A minibinder for a GGDEF domain from Anaeromicrobium sediminis

A tyrosine on a target loop lay where the binder's helices and strand converged, touching both helices and hydrogen-bonding to the strand through its backbone. It belonged to a GGDEF domain-containing protein from Anaeromicrobium sediminis. The structures and the effects on binding were all computational predictions, not measured in any experiment.

The target sequence was: MKKINDTYGHQVDDQVIIKISKLLTDICRETDYVGRYGGEEFLVVLTDNNEDGAKNFSERFRREVENLDFGLPTQVTVSGGVKTYENESAEEMIKLADGALYEAKERGRNCIISA

The starting minibinder, 63 residues long, was: MTEEEKRELRREMLAASSARLGEFMEDIIDELRERYGEDSEEFEEALERVLREINLVMFSVEQ

Computed backbone of the complex, before any changes:
Amino acid sequence: MKKINDTYGHQVDDQVIIKISKLLTDICRETDYVGRYGGEEFLVVLTDNNEDGAKNFSERFRREVENLDFGLPTQVTVSGGVKTYENESAEEMIKLADGALYEAKERGRNCIISA
Amino acid sequence: MTEEEKRELRREMLAASSARLGEFMEDIIDELRERYGEDSEEFEEALERVLREINLVMFSVEQ
């Protein structure tokens, strides 16, 4: 966390990233994978979840972040892109989920888009 | 950090994430193969079921 923030440089306060990381790991199961791939970017692999389950997980996380009090004057939100495995390679899945995330940002942020 | 350095770091981290996801999926496949046997009907059915319940979610934090 600190190493990425120091190296990458980002527009989100470190305390926000820390709280969001904890929230994400708290709501994920032990069989899920959580990783950070950018200063303010996270990747989650959900197992034993159909597409509706993954959408519900993502929307729950989004709502919890939106409603969390960070003690800061600015609003904190997340946008998300979801991709269900349909025989794609890992690289293709990431490209598609990243595309959906980009669309979420284009739509005004604070939303979840499925690829 | 320069803008070029930022782009390169993001590229490297995305590549690492892709490799991690690939390894994760291969581990699942290998576990099922060991449990049911390569090329068995049970392996194929389990693989199809398990992999279809994998979802990737990518999040970006905004402030």
């Amino acid at each position: 966390m600190k190493k990425i923030n120091d190296t990458y440089g980002h527009q989100v306060d470190d305390q926000v990233i820390i709280k969001i990381s904890k929230l994400l790991t708290d709501i994920c199961r032990e069989t899920d994978y959580v990783g950070r791939y950018g200063g303010e970017e996270f990747l989650v692999v959900l197992t034993d979840n159909n597409e509706d389950g993954a959408k519900n997980f993502s929307e729950r996380f989004r709502r919890e972040v939106e409603n969390l009090d960070f003690g800061l004057p600015t609003q904190v939100t997340v946008s998300g892109g979801v991709k269900t495995y349909e025989n794609e390679s890992a690289e293709e899945m990431i490209k598609l989920a990243d595309g959906a995330l980009y669309e979420a940002k284009e739509r005004g942020r604070n939303c979840i888009i499925s690829a | 950090m320069t803008e070029e350095e930022k782009r390169e770091l993001r590229r490297e981290m995305l590549a690492a994430s892709s490799a991690r996801l690939g390894e994760f999926m291969e581990d699942i496949i290998d576990e099922l193969r060991e449990r049911y046997g390569e090329d068995s009907e049970e392996f194929e059915e389990a693989l199809e079921r398990v992999l279809r319940e994998i979802n990737l979610v990518m999040f970006s934090v905004e402030q």

The binder's strand, I54 to E62, ran between target strands and paired with the backbone on either side. Its first helix lay across target Y33, Y37, V45 and I94. Each design was made from the best so far, called the incumbent.

By the model's reckoning, the variant with L51V and F59M was about as good a binder as the starting sequence, which stayed the incumbent. In the second helix, valine kept leucine's contact with target Y85 and added E86. On the strand, methionine kept target F61 and reached L24, but gave up the ring's packing with V44, F57, S58 and G80. New contacts may have offset the lost ones.

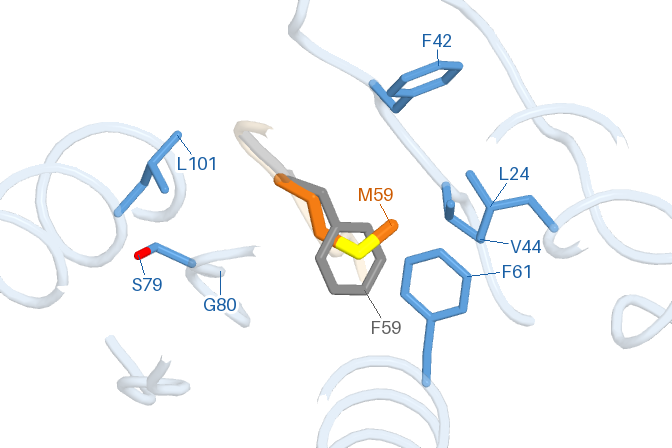
F59M is shown with the old side chain gray, the new one orange, and target residues including L24, V44 and F61 blue. Dashes in these pictures mark polar contacts in a single prediction; the description keeps to bonds found in a majority of the models.

The strand mutation L56E tended to leave predicted binding alone and was not kept. Glutamate still touched target L43, I94 and A97, losing M93, while the binder's first helix gained contacts with target E91, I94 and D98. That a charge was tolerated in such nonpolar surroundings suggested that leucine had offered little net benefit.

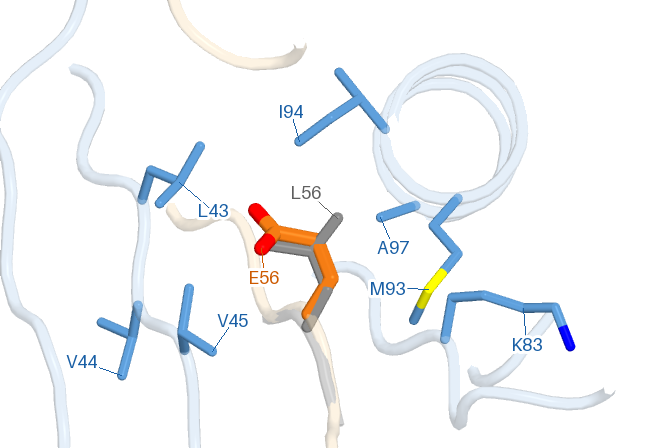
L56E is shown among target L43, M93, I94 and A97.

The pair E53N and N55F was likely a setback for predicted binding. Asparagine at binder position 53 preserved the backbone bonds to target D48 and N49. Phenylalanine at 55 packed more widely, from target L46 to T84, but could not make the original side chain's hydrogen bonds to T84 and the N49 backbone. Those bonds may have been worth more than the packing, though neither mutation was tested alone.

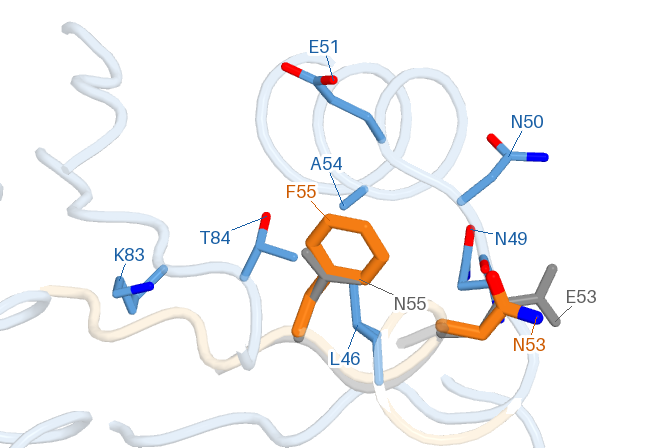
N55F and E53N are shown with target L46, N49, A54 and T84.

Predicted affinity after S60D and Q63S stood about level with that of the incumbent. Aspartate on the strand turned a hydrogen bond with target K105 into a salt bridge, but sat near the like charges of E40 and E41, which perhaps canceled the gain. At the binder's tail, serine lost glutamine's hydrogen bonds to target D13 and T74. Neither mutation was retained.

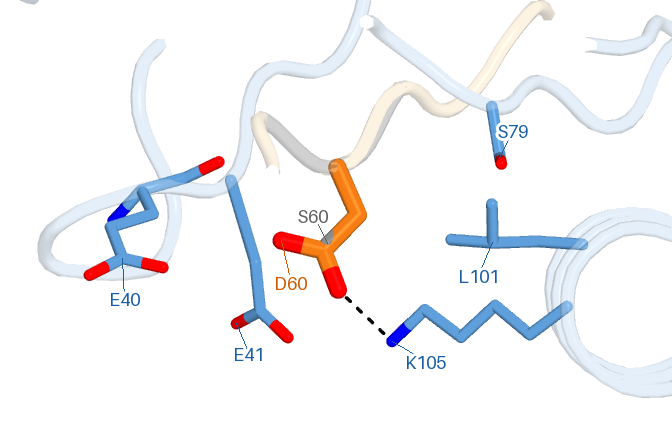
S60D is shown beside target E40, E41, L101 and K105.

The design with E53K and I54E was worth a look, because it impaired modeled binding. Lysine moved to target A90 and lost the backbone bonds to D48 and N49. Glutamate at the start of the strand bonded to the backbone of target D48 but also approached its negative charge. Farther off, binder R10 lost its salt bridges to target E41 and D98, so the cost may have been spread across the interface.

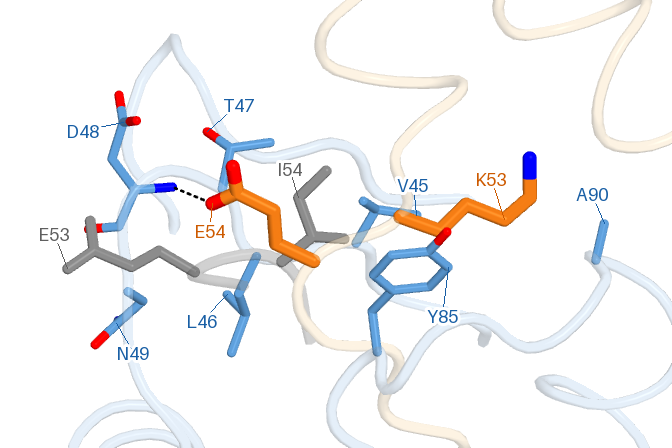
I54E and E53K are shown with target T47, D48, Y85 and A90.

By the model's reckoning, the L56G variant was a far stronger binder than the incumbent, and it took that place. Glycine kept the backbone bond to target K83 while giving up all of leucine's packing on L43, M93, I94 and A97. In the first helix, binder L14 shifted from target Y37 to D98, binder A16 met target Y37, and binder S17 met target I94. Plausibly, a side chain as large as leucine or glutamate crowded this spot, and its removal let helix and target settle together.

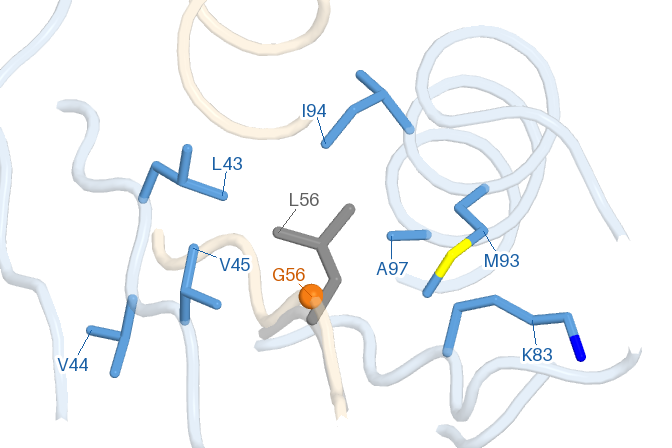
L56G is shown with target L43, K83, M93, I94 and A97.

E62V, at the end of the strand, tended to make little difference to predicted binding and was set aside. Valine lost glutamate's side-chain hydrogen bonds to target T77 and S79 but kept the backbone pairing with T77 and the contact with R109. Its natural fit in strands may have compensated.

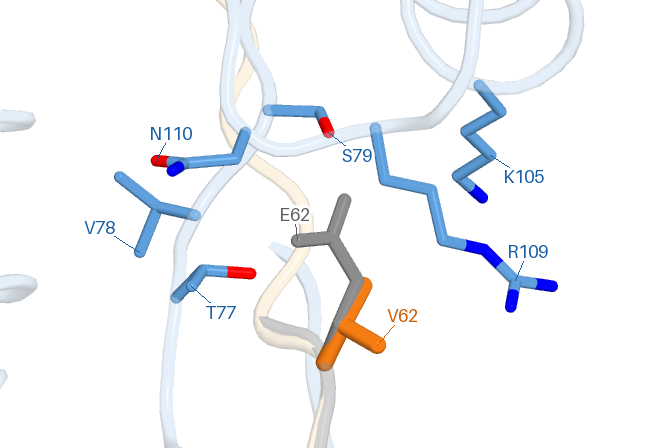
E62V is shown near target T77, S79 and R109.

L21F with R52M was likely a step backward for modeled binding. In the first helix, phenylalanine kept leucine's contacts with target V45, A90, M93 and I94 and added Y85. Binder position 52 only grazed the target, whether arginine or methionine. Binder M13 and M25 lost touch with target Y37 and A90, respectively, hinting that the ring displaced the helix, although the two mutations were not separated.

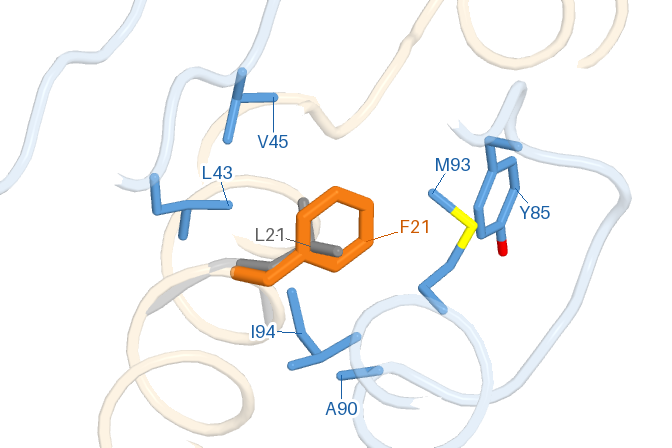
L21F is shown against target V45, Y85, A90, M93 and I94.

Computed affinity after S18D and F59L stood far below that of the incumbent. Binder S18, in the first helix, had rested on target E91 and I94, and aspartate replaced that packing with a like charge beside E91. Leucine on the strand kept target F61 and reached L24 and V78, but left V44, F57, S58 and G80. Repulsion, a poorly filled pocket or both could have been responsible.

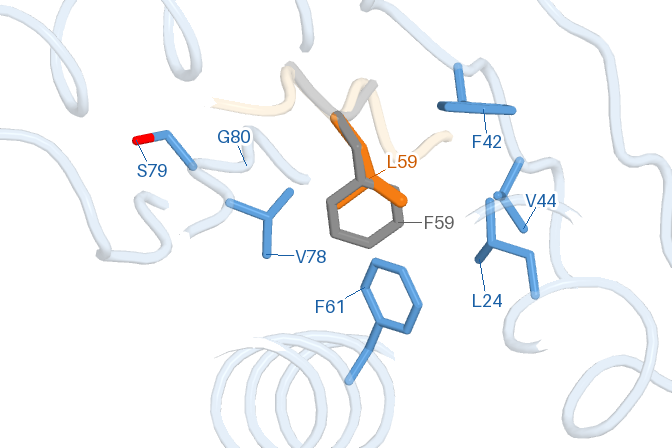
F59L is shown with target L24, V44, F61 and V78.

V57A merited a look, because it scarcely moved predicted binding. Alanine kept the strand's backbone bond to target V44 and its contact with V82, losing L46. Valine's extra bulk therefore seemed dispensable, but the incumbent stayed.

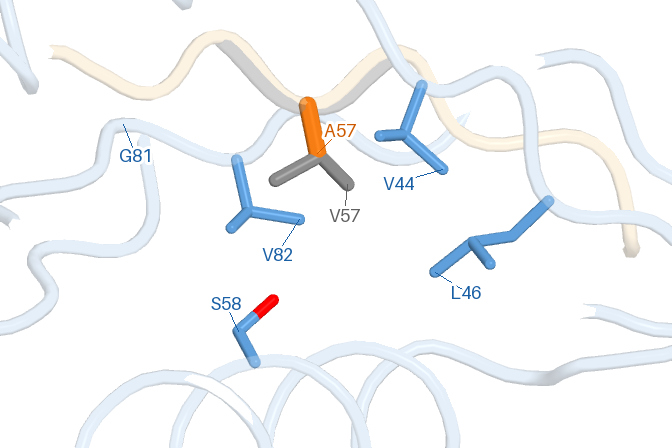
V57A is shown beside target V44, L46 and V82.

In the model's estimate, the R20M variant bound about as well as the incumbent and did not replace it. Methionine lay against target Y33 and L43 just as arginine had. This first-helix position apparently worked through its long aliphatic stem, with little need for a charge.

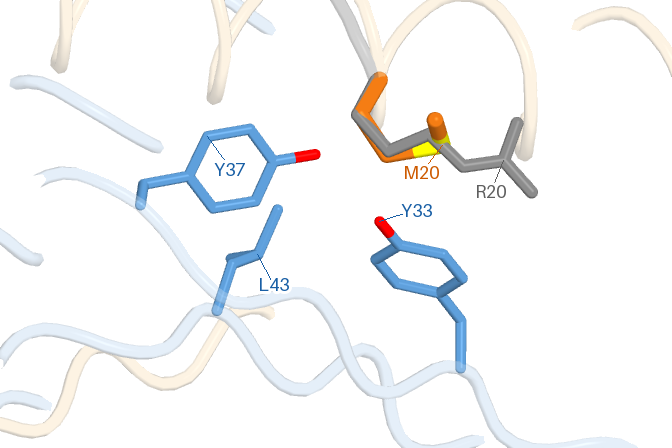
R20M is shown with target Y33, Y37 and L43.

Together, L51Q and E53G tended to worsen predicted binding greatly. Glutamine still touched target Y85, and glycine kept the backbone bonds to D48 and N49 while losing the packing against them. A more polar partner for the tyrosine, or a looser backbone where the second helix met the strand, might account for the decline.

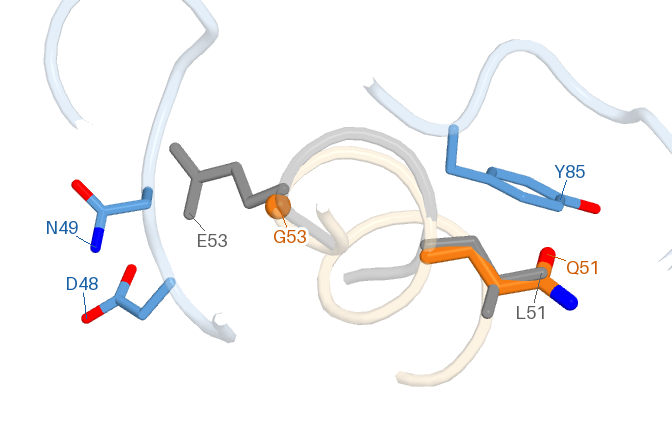
E53G and L51Q are shown near target D48, N49 and Y85.

The combination of L9M and F59Y was likely an improvement in predicted binding, and it joined L56G in a new incumbent. Binder position 9, in the first helix, had no lasting target contact before or after. Tyrosine at 59 kept the ring's packing on target V44, S58, F61 and G80, exchanged F57 for V78, and added a hydrogen bond to S58. Satisfying a polar group in a largely nonpolar pocket was the more plausible source of the gain, though a contribution from L9M could not be excluded.

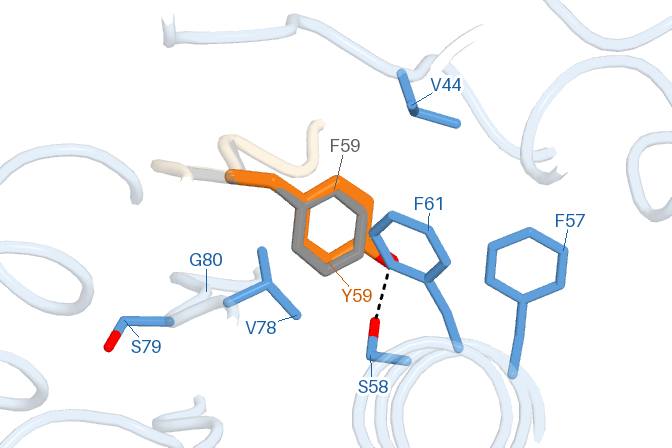
F59Y is shown among target V44, S58, F61, V78 and G80.

Modeled affinity after L14I and E53D stood roughly level with that of the incumbent, and neither was carried forward. Isoleucine in the first helix kept target D98 and added I94. Aspartate reproduced glutamate's backbone bonds and packing at target D48 and N49, along with its nearness to the charge of D48.

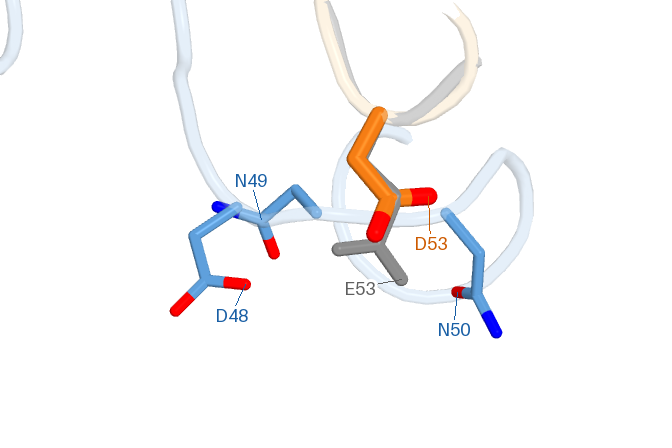
E53D is shown beside target D48, N49 and N50.

Y59T with E62Q deserved a look, because it weakened predicted binding. Threonine bonded to the backbone of target F42 and still touched F61, but lost the S58 hydrogen bond and the rest of the ring's packing. Glutamine kept its bonds to target S79 but lost the side-chain bond to T77. An underfilled pocket was a reasonable explanation, although the design did not isolate it.

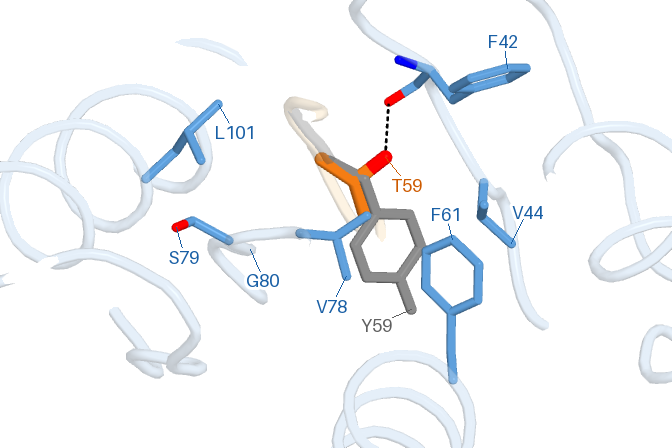
Y59T is shown with target F42, V44, F61 and V78.

By the model's reckoning, the Y59H variant was a far weaker binder than the incumbent. Histidine still hydrogen-bonded to target S58 and touched F61 and V78, but no longer packed on V44, S58 or G80. The hydrogen bond alone was evidently insufficient, and the smaller, more polar ring probably suited the pocket poorly.

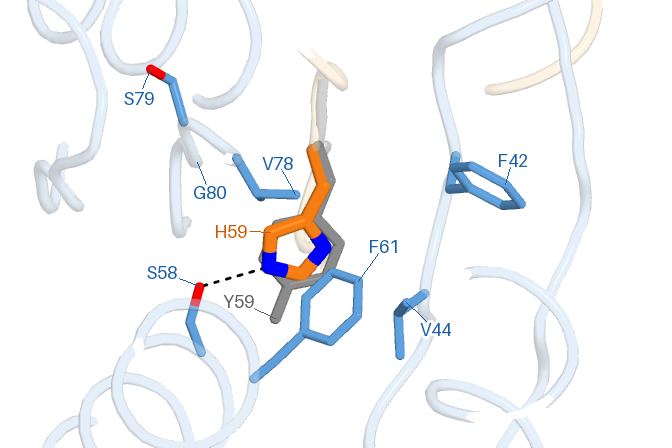
Y59H is shown among target V44, S58, F61 and G80.

L51E and E53D, taken together, tended to worsen computed binding sharply. Glutamate still touched target Y85 and aspartate still held D48 and N49, so the local contacts did not explain the fall. Elsewhere, binder R20 and M25 lost target L43 and A90, respectively. Because E53D had been tolerated alongside L14I, suspicion fell on the charge replacing leucine at binder position 51.

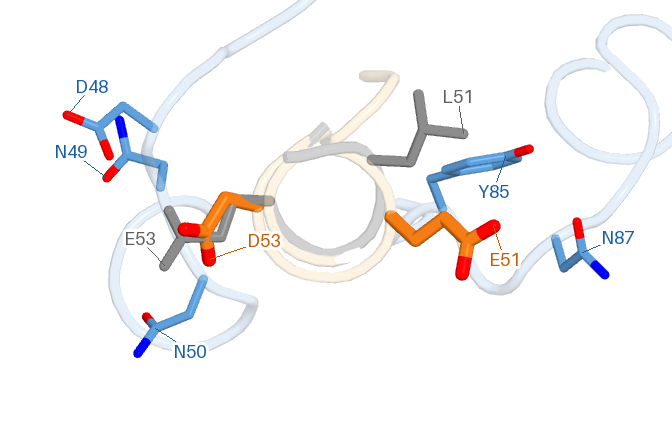
E53D and L51E are shown with target D48, N49, Y85 and N87.

The best design overall carried L9M, L56G and F59Y. It was predicted to bind far better than the starting sequence, and its interface was modeled with confidence.

Its sequence was: MTEEEKREMRREMLAASSARLGEFMEDIIDELRERYGEDSEEFEEALERVLREINGVMYSVEQ

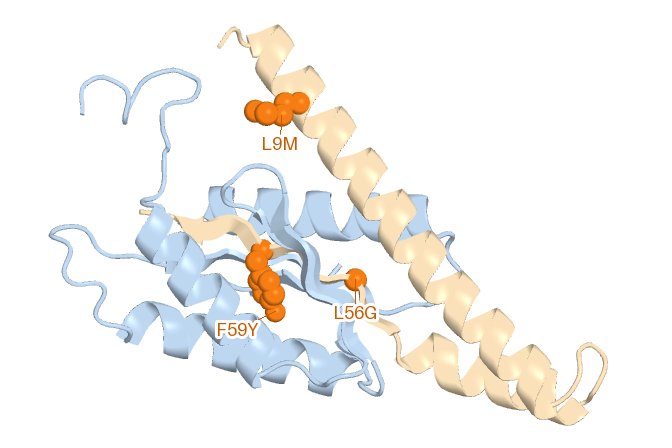
The final complex is shown with the target pale blue, the binder pale orange, and side chains that differ from the start as orange spheres.

For this target, the predictions favored a binder strand paired along both edges from position 54 to 62, backed by a helix that laid L21, F24 and M25 on nonpolar surface and brought R10 to target E41 and D98. The clearest preference was for glycine at binder position 56, where leaving room appeared to matter more than packing. Position 59 fared best with tyrosine, whose ring filled the pocket and whose hydroxyl could reach target S58. Designs also did better when they kept an aliphatic residue at 51, an acidic one at 53, isoleucine at 54 and asparagine at 55, though that evidence came from paired mutations. Binder positions 14, 20, 57, 60, 62 and 63 each tolerated a substitution.

The predictions weighed most directly against histidine at 59. With the uncertainty of paired changes, they also disfavored leucine or threonine there, acids placed beside target E91 or at binder position 54, aromatic bulk at 21 or 55, polar residues at 51, and glycine or lysine at 53.